User: The target is a molybdopterin-dependent oxidoreductase from Alphaproteobacteria, possibly just one domain of it, and the starting design is a 68-residue minibinder.

Target: MRRLMQAAALLTLLGAAPSLAQDISVSGQVERPSTLSVDALRALPAVTLDVAHLTSRGMQRATYTGAQLWAVVGAAGLVEPTGRERLQRVVMAQGRDGYAVALAIGELHPDFAGKQVLVAYAQDGQALPALRLIVPGDLHAGRNVRDLVSIEVR

Starting binder: SLSPEQLQAQMELNHRKYQRAMNNGKSPEEYDKKIQEYLEQYQEKAGPAAEAWLADSDTLRKAMRRGQ

The predicted pose of the binder on its target:
Amino acid sequence: MRRLMQAAALLTLLGAAPSLAQDISVSGQVERPSTLSVDALRALPAVTLDVAHLTSRGMQRATYTGAQLWAVVGAAGLVEPTGRERLQRVVMAQGRDGYAVALAIGELHPDFAGKQVLVAYAQDGQALPALRLIVPGDLHAGRNVRDLVSIEVR
Amino acid sequence: SLSPEQLQAQMELNHRKYQRAMNNGKSPEEYDKKIQEYLEQYQEKAGPAAEAWLADSDTLRKAMRRGQ
């Protein structure tokens, strides 16, 4: 009871969300800081990408589906959404274990040939057990973030 | 034989070709095979430096966690 109840009680009190608490916080220089559920992310336009990165085992290729990070930040409302200063902003994406990467707004922005960086909730047609940041086009996967929990605009 | 730096450069070149093939709806198989061949040679020559250069998010996350 205690072992099962602590995990189950949290899930039961929240309506037993089977997605293992995949909420993501969006914070920092945004007009509407919030916590988004996976369902809220699925309500944003879905993008599916084939990505491939070099690893010690060779090229690893997968198809990811998610919301663009640009859309996630846009839904929160960038402070100063036009003008030169928006291009000075950096998005910090952080996983549950503290691993974090930085992405400049300009490398996300579609008007500046930005990468379609995803907050991914599915891989190869299967739901992911936790959100993942996927940065397409890089040689190495080091800017991909497992168990993504936080997006902070700086 | 190619140096470790030349092997890195070949893998970078073939990754760009791989990406271009995917973006154009073409098979990247030719470039995948070249990358695998250069990767094997690189890992034989570079040892621990190969692990550092080839770090992916999982490998890098484990290293940062141990260092913290």

What does the site look like?

Advisor: On the target, a stretch of strand and loop from D50 to R61 presents A52, L54 and M59 beside the G137 to H140 loop. The binder's first three helices cover this area, while helix 4 meets a patch formed by target D97, Y99 and R146. All structures and outcomes here are computed predictions, not laboratory measurements.

User: Binder I35, in helix 2, rests against target M59. What does I35Q do?

Advisor: The prediction is essentially unchanged, so the starting design stays. Glutamine also lies against M59, which suggests that this contact does not need a fully hydrophobic side chain.

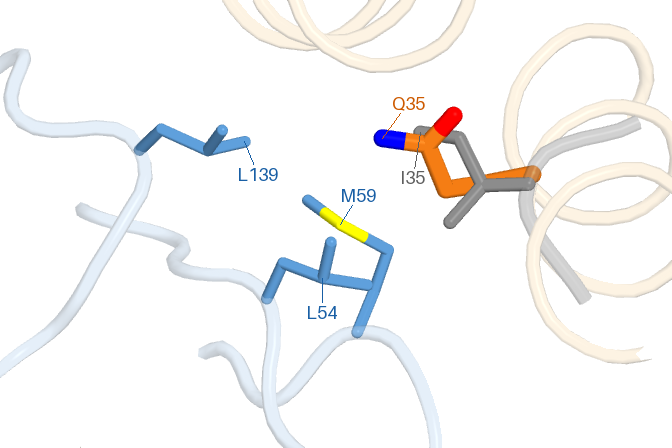
I35Q near target L54, M59 and L139, with the old side chain in gray, the new one in orange and target residues in blue. In every panel, a dashed line is a polar contact in that particular model; some don't hold up in repeat predictions, and the text doesn't count them.

User: M22, in binder helix 1, touches target A52 and R61. How does M22K fare?

Advisor: It comes out far behind in the prediction. Lysine trades those contacts for a hydrogen bond to the backbone of target D50. Other contacts shift too: binder H15 and Y18 both leave target M59, while binder D32 gains a salt bridge to target R61. The new polar contacts probably cannot make up for the lost packing.

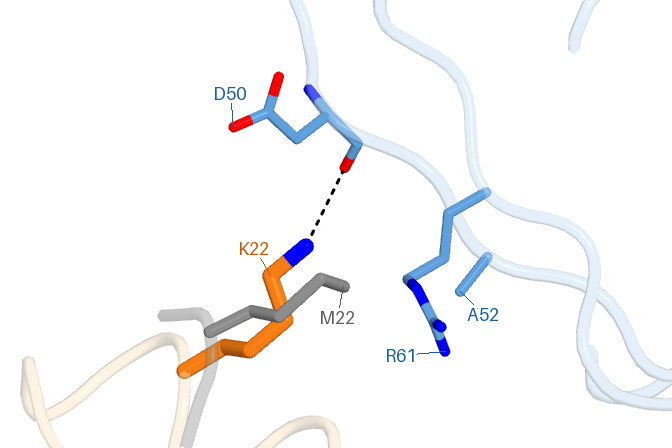
M22K beside target D50, A52 and R61.

User: Binder L39, in helix 2, only grazes the target from L54 to G58. What about L39F?

Advisor: That replacement is computed to be unfavorable. The ring reaches target L54, S56 and G58, but binder M11 loses target L54, and binder H15 loses target A52 and M59. The added bulk may push helix 1 out of position.

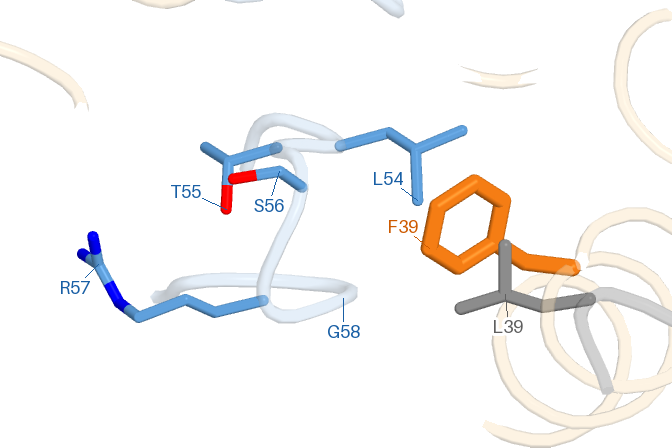
L39F alongside the target stretch from L54 to G58.

User: Binder R61, in helix 4, forms a salt bridge with target D97, lies against Y99 and R146, and hydrogen-bonds to the R146 backbone. What happens with R61K?

Advisor: This variant falls behind the starting design in the prediction. Lysine still touches Y99, but it loses the salt bridge and the hydrogen bond, and its charge sits near the positive R146. Arginine's broad guanidinium group seems to connect several partners in a way that charge alone cannot.

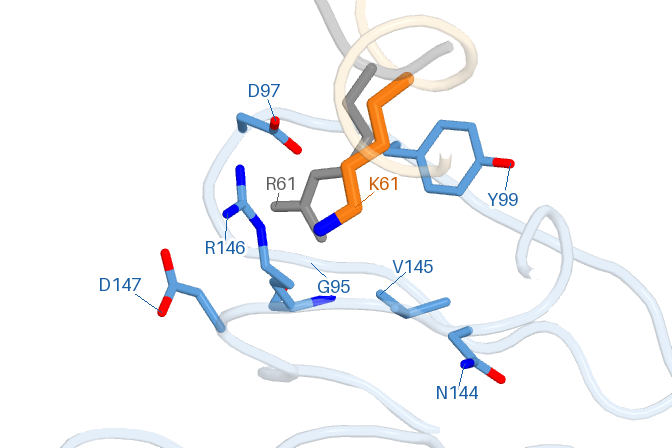
Binder R61K with target D97, Y99 and R146 among its neighbors.

User: Back at binder L39, with its faint contact along target L54 to G58, what does L39W give?

Advisor: It is computed to be strongly unfavorable. The complex cannot be modelled with confidence, so there are no new contacts to interpret. Together with the phenylalanine result, this suggests too little room for a large aromatic ring.

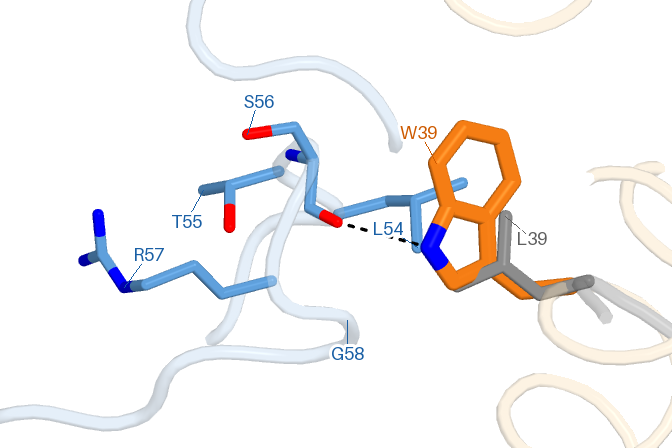
L39W with target L54, T55, S56, R57 and G58.

User: E12, in binder helix 1, hardly reaches target L139. How does E12R compare?

Advisor: It comes out ahead in the prediction and becomes the best design so far. Arginine makes just as little contact with L139, so direct contacts do not explain the gain. A longer-range effect of the change in charge is one possibility.

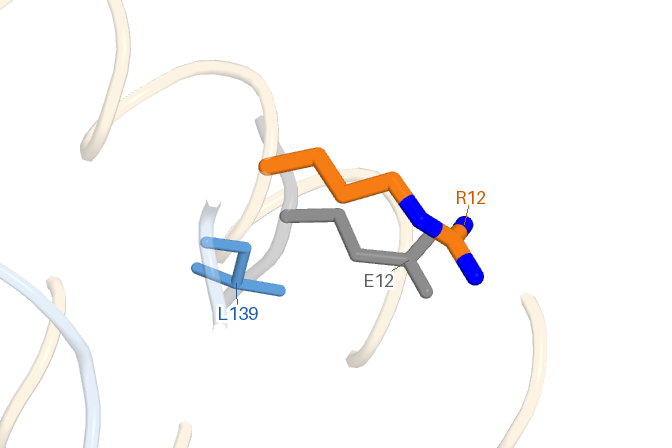
E12R near target L139.

User: Binder W53, in helix 3, sits against target L54, L139 and H140, and its backbone hydrogen-bonds to H140. What does W53Y do?

Advisor: The variant is about level with the E12R design in the prediction, and W53 stays. Tyrosine retains only the packing against H140. A smaller aromatic residue apparently suffices here, despite the lost contacts.

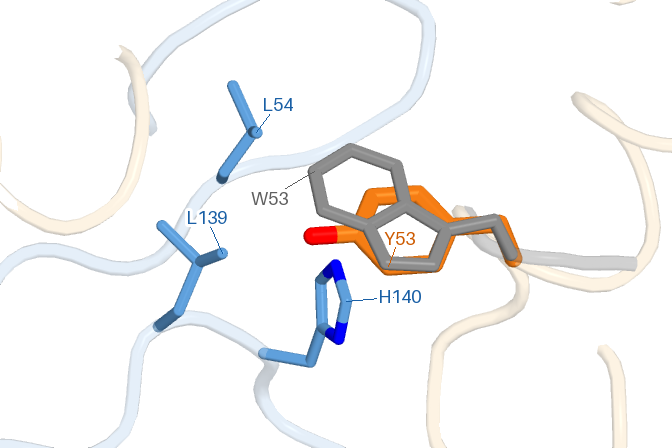
W53Y beside target L54, L139 and H140.

User: Binder R12 only skims target L139. What about R12Q?

Advisor: That is computed to be neutral, so R12 is kept. Glutamine also stays at the fringe of L139. Since an uncharged residue does about as well as arginine, the earlier gain may owe more to removing glutamate than to adding a positive charge.

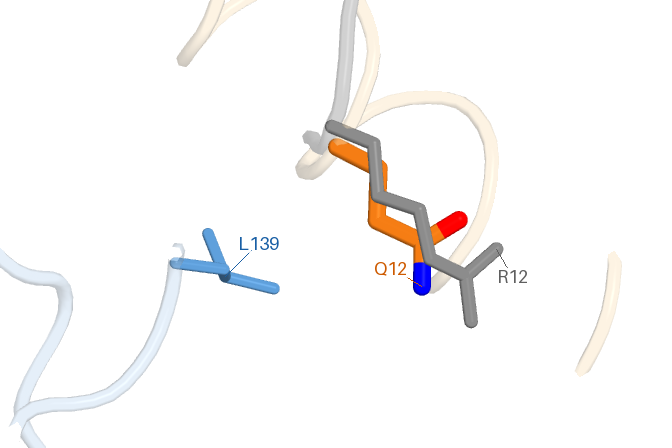
R12Q near target L139.

User: Y18, in binder helix 1, leans on target A52 and M59. How does Y18F turn out?

Advisor: The prediction hardly moves, and Y18 remains. Phenylalanine keeps both contacts and also touches target R61. The ring probably does the work at this position, with little help from the hydroxyl.

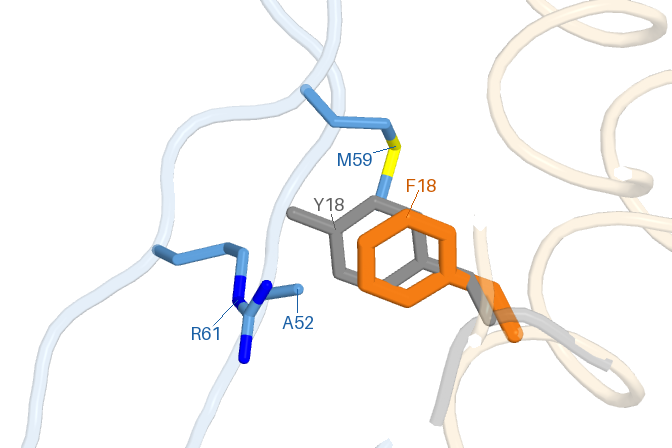
Y18F with target A52, M59 and R61.

User: D56 lies in a binder loop, in marginal contact with target A141. What is the effect of D56Y?

Advisor: In the prediction it lands far behind the best design so far. Its backbone forms a hydrogen bond with that of target G142, but binder L60 loses target Y99, and binder R61 loses its salt bridge to target D97. Changing this loop residue likely disturbs the placement of helix 4 just after it.

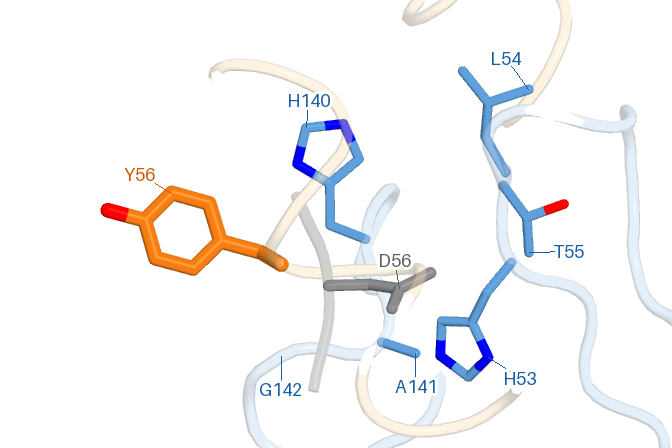
D56Y near target H140, A141 and G142 and the H53 to T55 stretch.

User: In the best design so far, Q19 of helix 1 only brushes target A52 and G137. What does Q19L do?

Advisor: It is computed to be favorable and is carried forward, giving E12R+Q19L. Leucine settles against G137, and binder M22 gains contact with target A52. A plausible reading is that this part of helix 1 now fits more closely against the target.

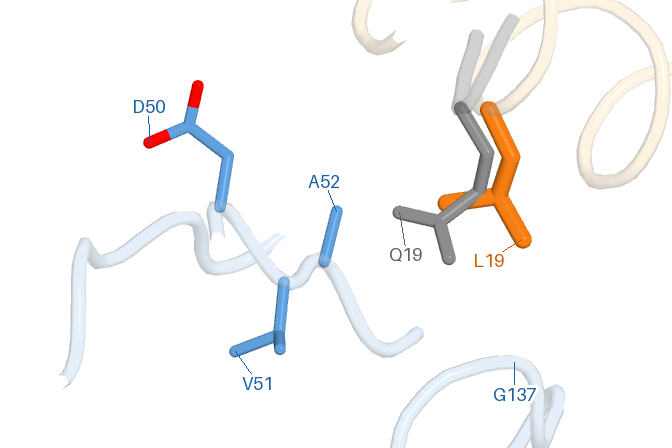
Q19L with target D50, V51, A52 and G137.

User: In that design, R65 of helix 4 has no consistent contact with the target. What about R65D?

Advisor: Reversing the charge leaves the prediction about where it is, so R65 stays. Aspartate finds no lasting partner either, which may explain why the charge matters so little here.

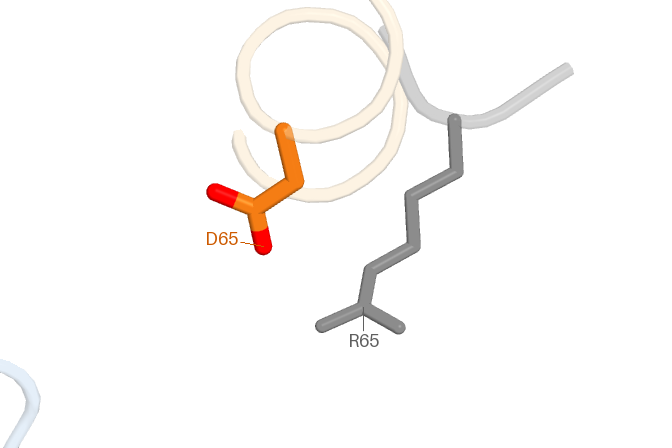
R65D, with the old binder laid onto the new pose and no target residue close enough to be drawn.

User: The binder's own L54, in helix 3, contacts target S56. How does L54I fare?

Advisor: It comes out roughly even in the prediction and is not adopted. Isoleucine touches target T55 as well as S56. Elsewhere, binder M64 gains target Y99 and binder R65 pairs with target D97, while binder M11 loses target L54. These shifts may offset one another, or simply count for little.

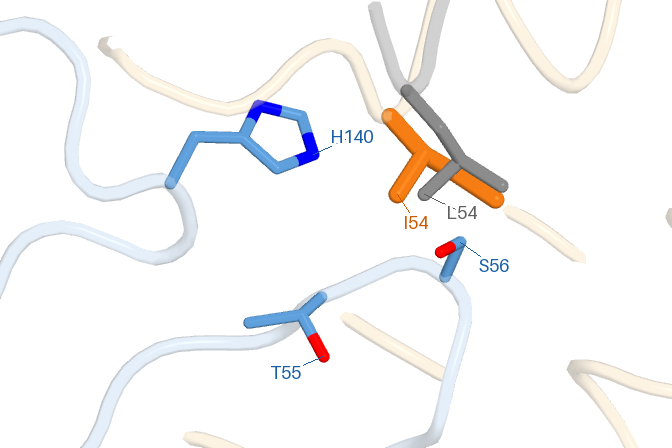
Binder L54I beside target T55, S56 and H140.

User: Binder M22 now lies across target D50, V51, A52 and R61. What does M22K do in the E12R+Q19L design?

Advisor: The replacement is computed to be unfavorable here too. Lysine touches D50 and forms a salt bridge with it, but gives up the rest of that surface, and binder L60 loses target Y99. Both lysine variants suggest that methionine's nonpolar packing is worth more than a polar link to D50.

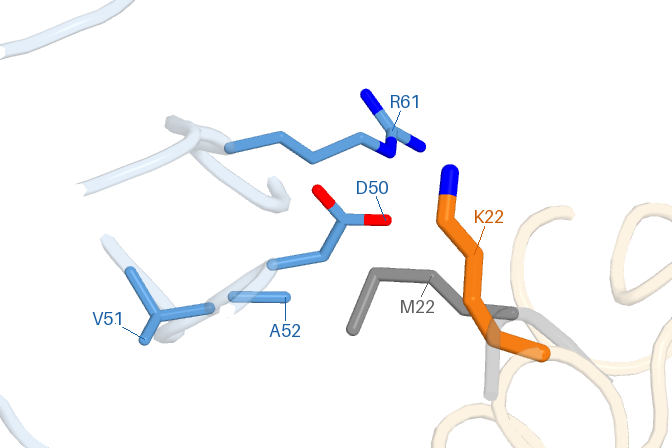
M22K with target D50, V51, A52 and R61.

User: H15, in binder helix 1, hydrogen-bonds to the backbones of target A52 and D138 and touches M59 and L139. What happens with H15F?

Advisor: This variant comes out ahead in the prediction, making E12R+H15F+Q19L the best design so far. Phenylalanine gives up the hydrogen bonds and nestles against target M59, G137, D138 and L139. Binder M64 also picks up target Y99, and binder R65 forms a salt bridge with target D97. A nonpolar ring probably suits the space between methionine and leucine better than histidine does.

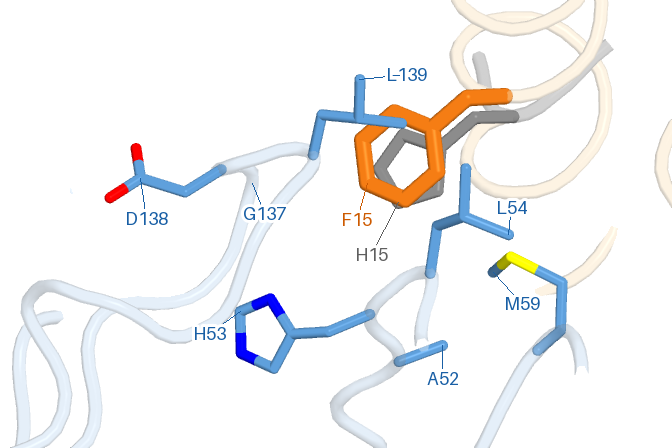
H15F among target A52, L54, M59 and the G137 to L139 loop.

User: Binder L19 rests on target G137. How does L19D compare?

Advisor: There is little computed difference, and L19 is retained. Aspartate scarcely reaches G137, so the earlier gain from leucine cannot mean that this position must be hydrophobic. Perhaps that contact matters less once binder F15 also covers G137.

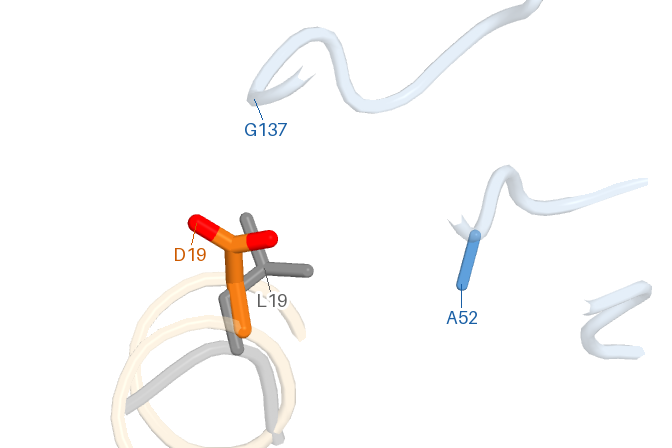
L19D near target A52 and G137.

User: D58, in binder helix 4, forms a salt bridge with target R146. What does D58E do?

Advisor: The two designs are about tied in the prediction, so D58 stays. Glutamate keeps the salt bridge, suggesting that the pairing can accommodate either side-chain length.

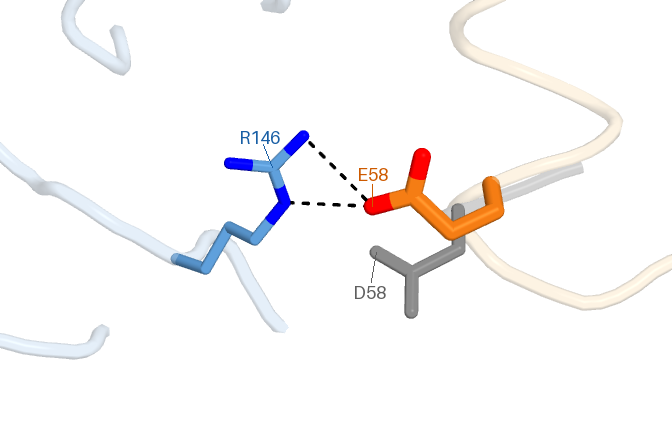
D58E with target R146.

User: Which design is best overall?

Advisor: It is E12R+H15F+Q19L, which comes out far ahead of the starting design in the prediction and has a confidently modelled interface.

Final binder: SLSPEQLQAQMRLNFRKYLRAMNNGKSPEEYDKKIQEYLEQYQEKAGPAAEAWLADSDTLRKAMRRGQ

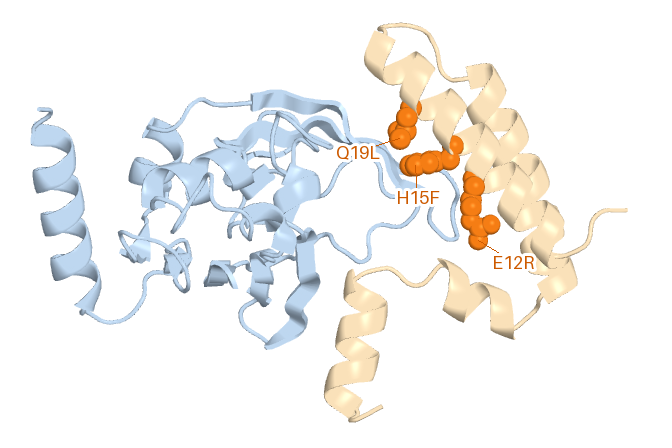
The whole final complex, with the target in pale blue, the binder in pale orange and the side chains that differ from the start as orange spheres.

User: So what does this target want from a binder?

Advisor: Around target A52, L54, M59 and the G137 to H140 loop, the predictions favor mostly nonpolar packing. On the binder, that means phenylalanine at 15, methionine at 22 and aromatic rings at 18 and 53, where phenylalanine and tyrosine, respectively, also serve. Binder M11, I35 and L54 extend this surface, with glutamine tolerated at 35 and isoleucine at 54, and binder Q43 hydrogen-bonds to the backbone of target S56.

At the target's D97, Y99 and R146 patch, they favor arginine at binder position 61 and accept either acidic residue at 58, while binder L60 and M64 cover the tyrosine. The binder's edges are more permissive: arginine or glutamine is preferred to glutamate at 12, leucine helps at 19 but is replaceable once F15 is present, and 65 tolerates a charge reversal.

The replacements to avoid, according to the predictions, are lysine at binder positions 22 and 61, large aromatic rings at 39 and tyrosine at 56. Several of these gain a local contact while costing established ones, so each new contact has to be weighed against what happens to the rest of the interface.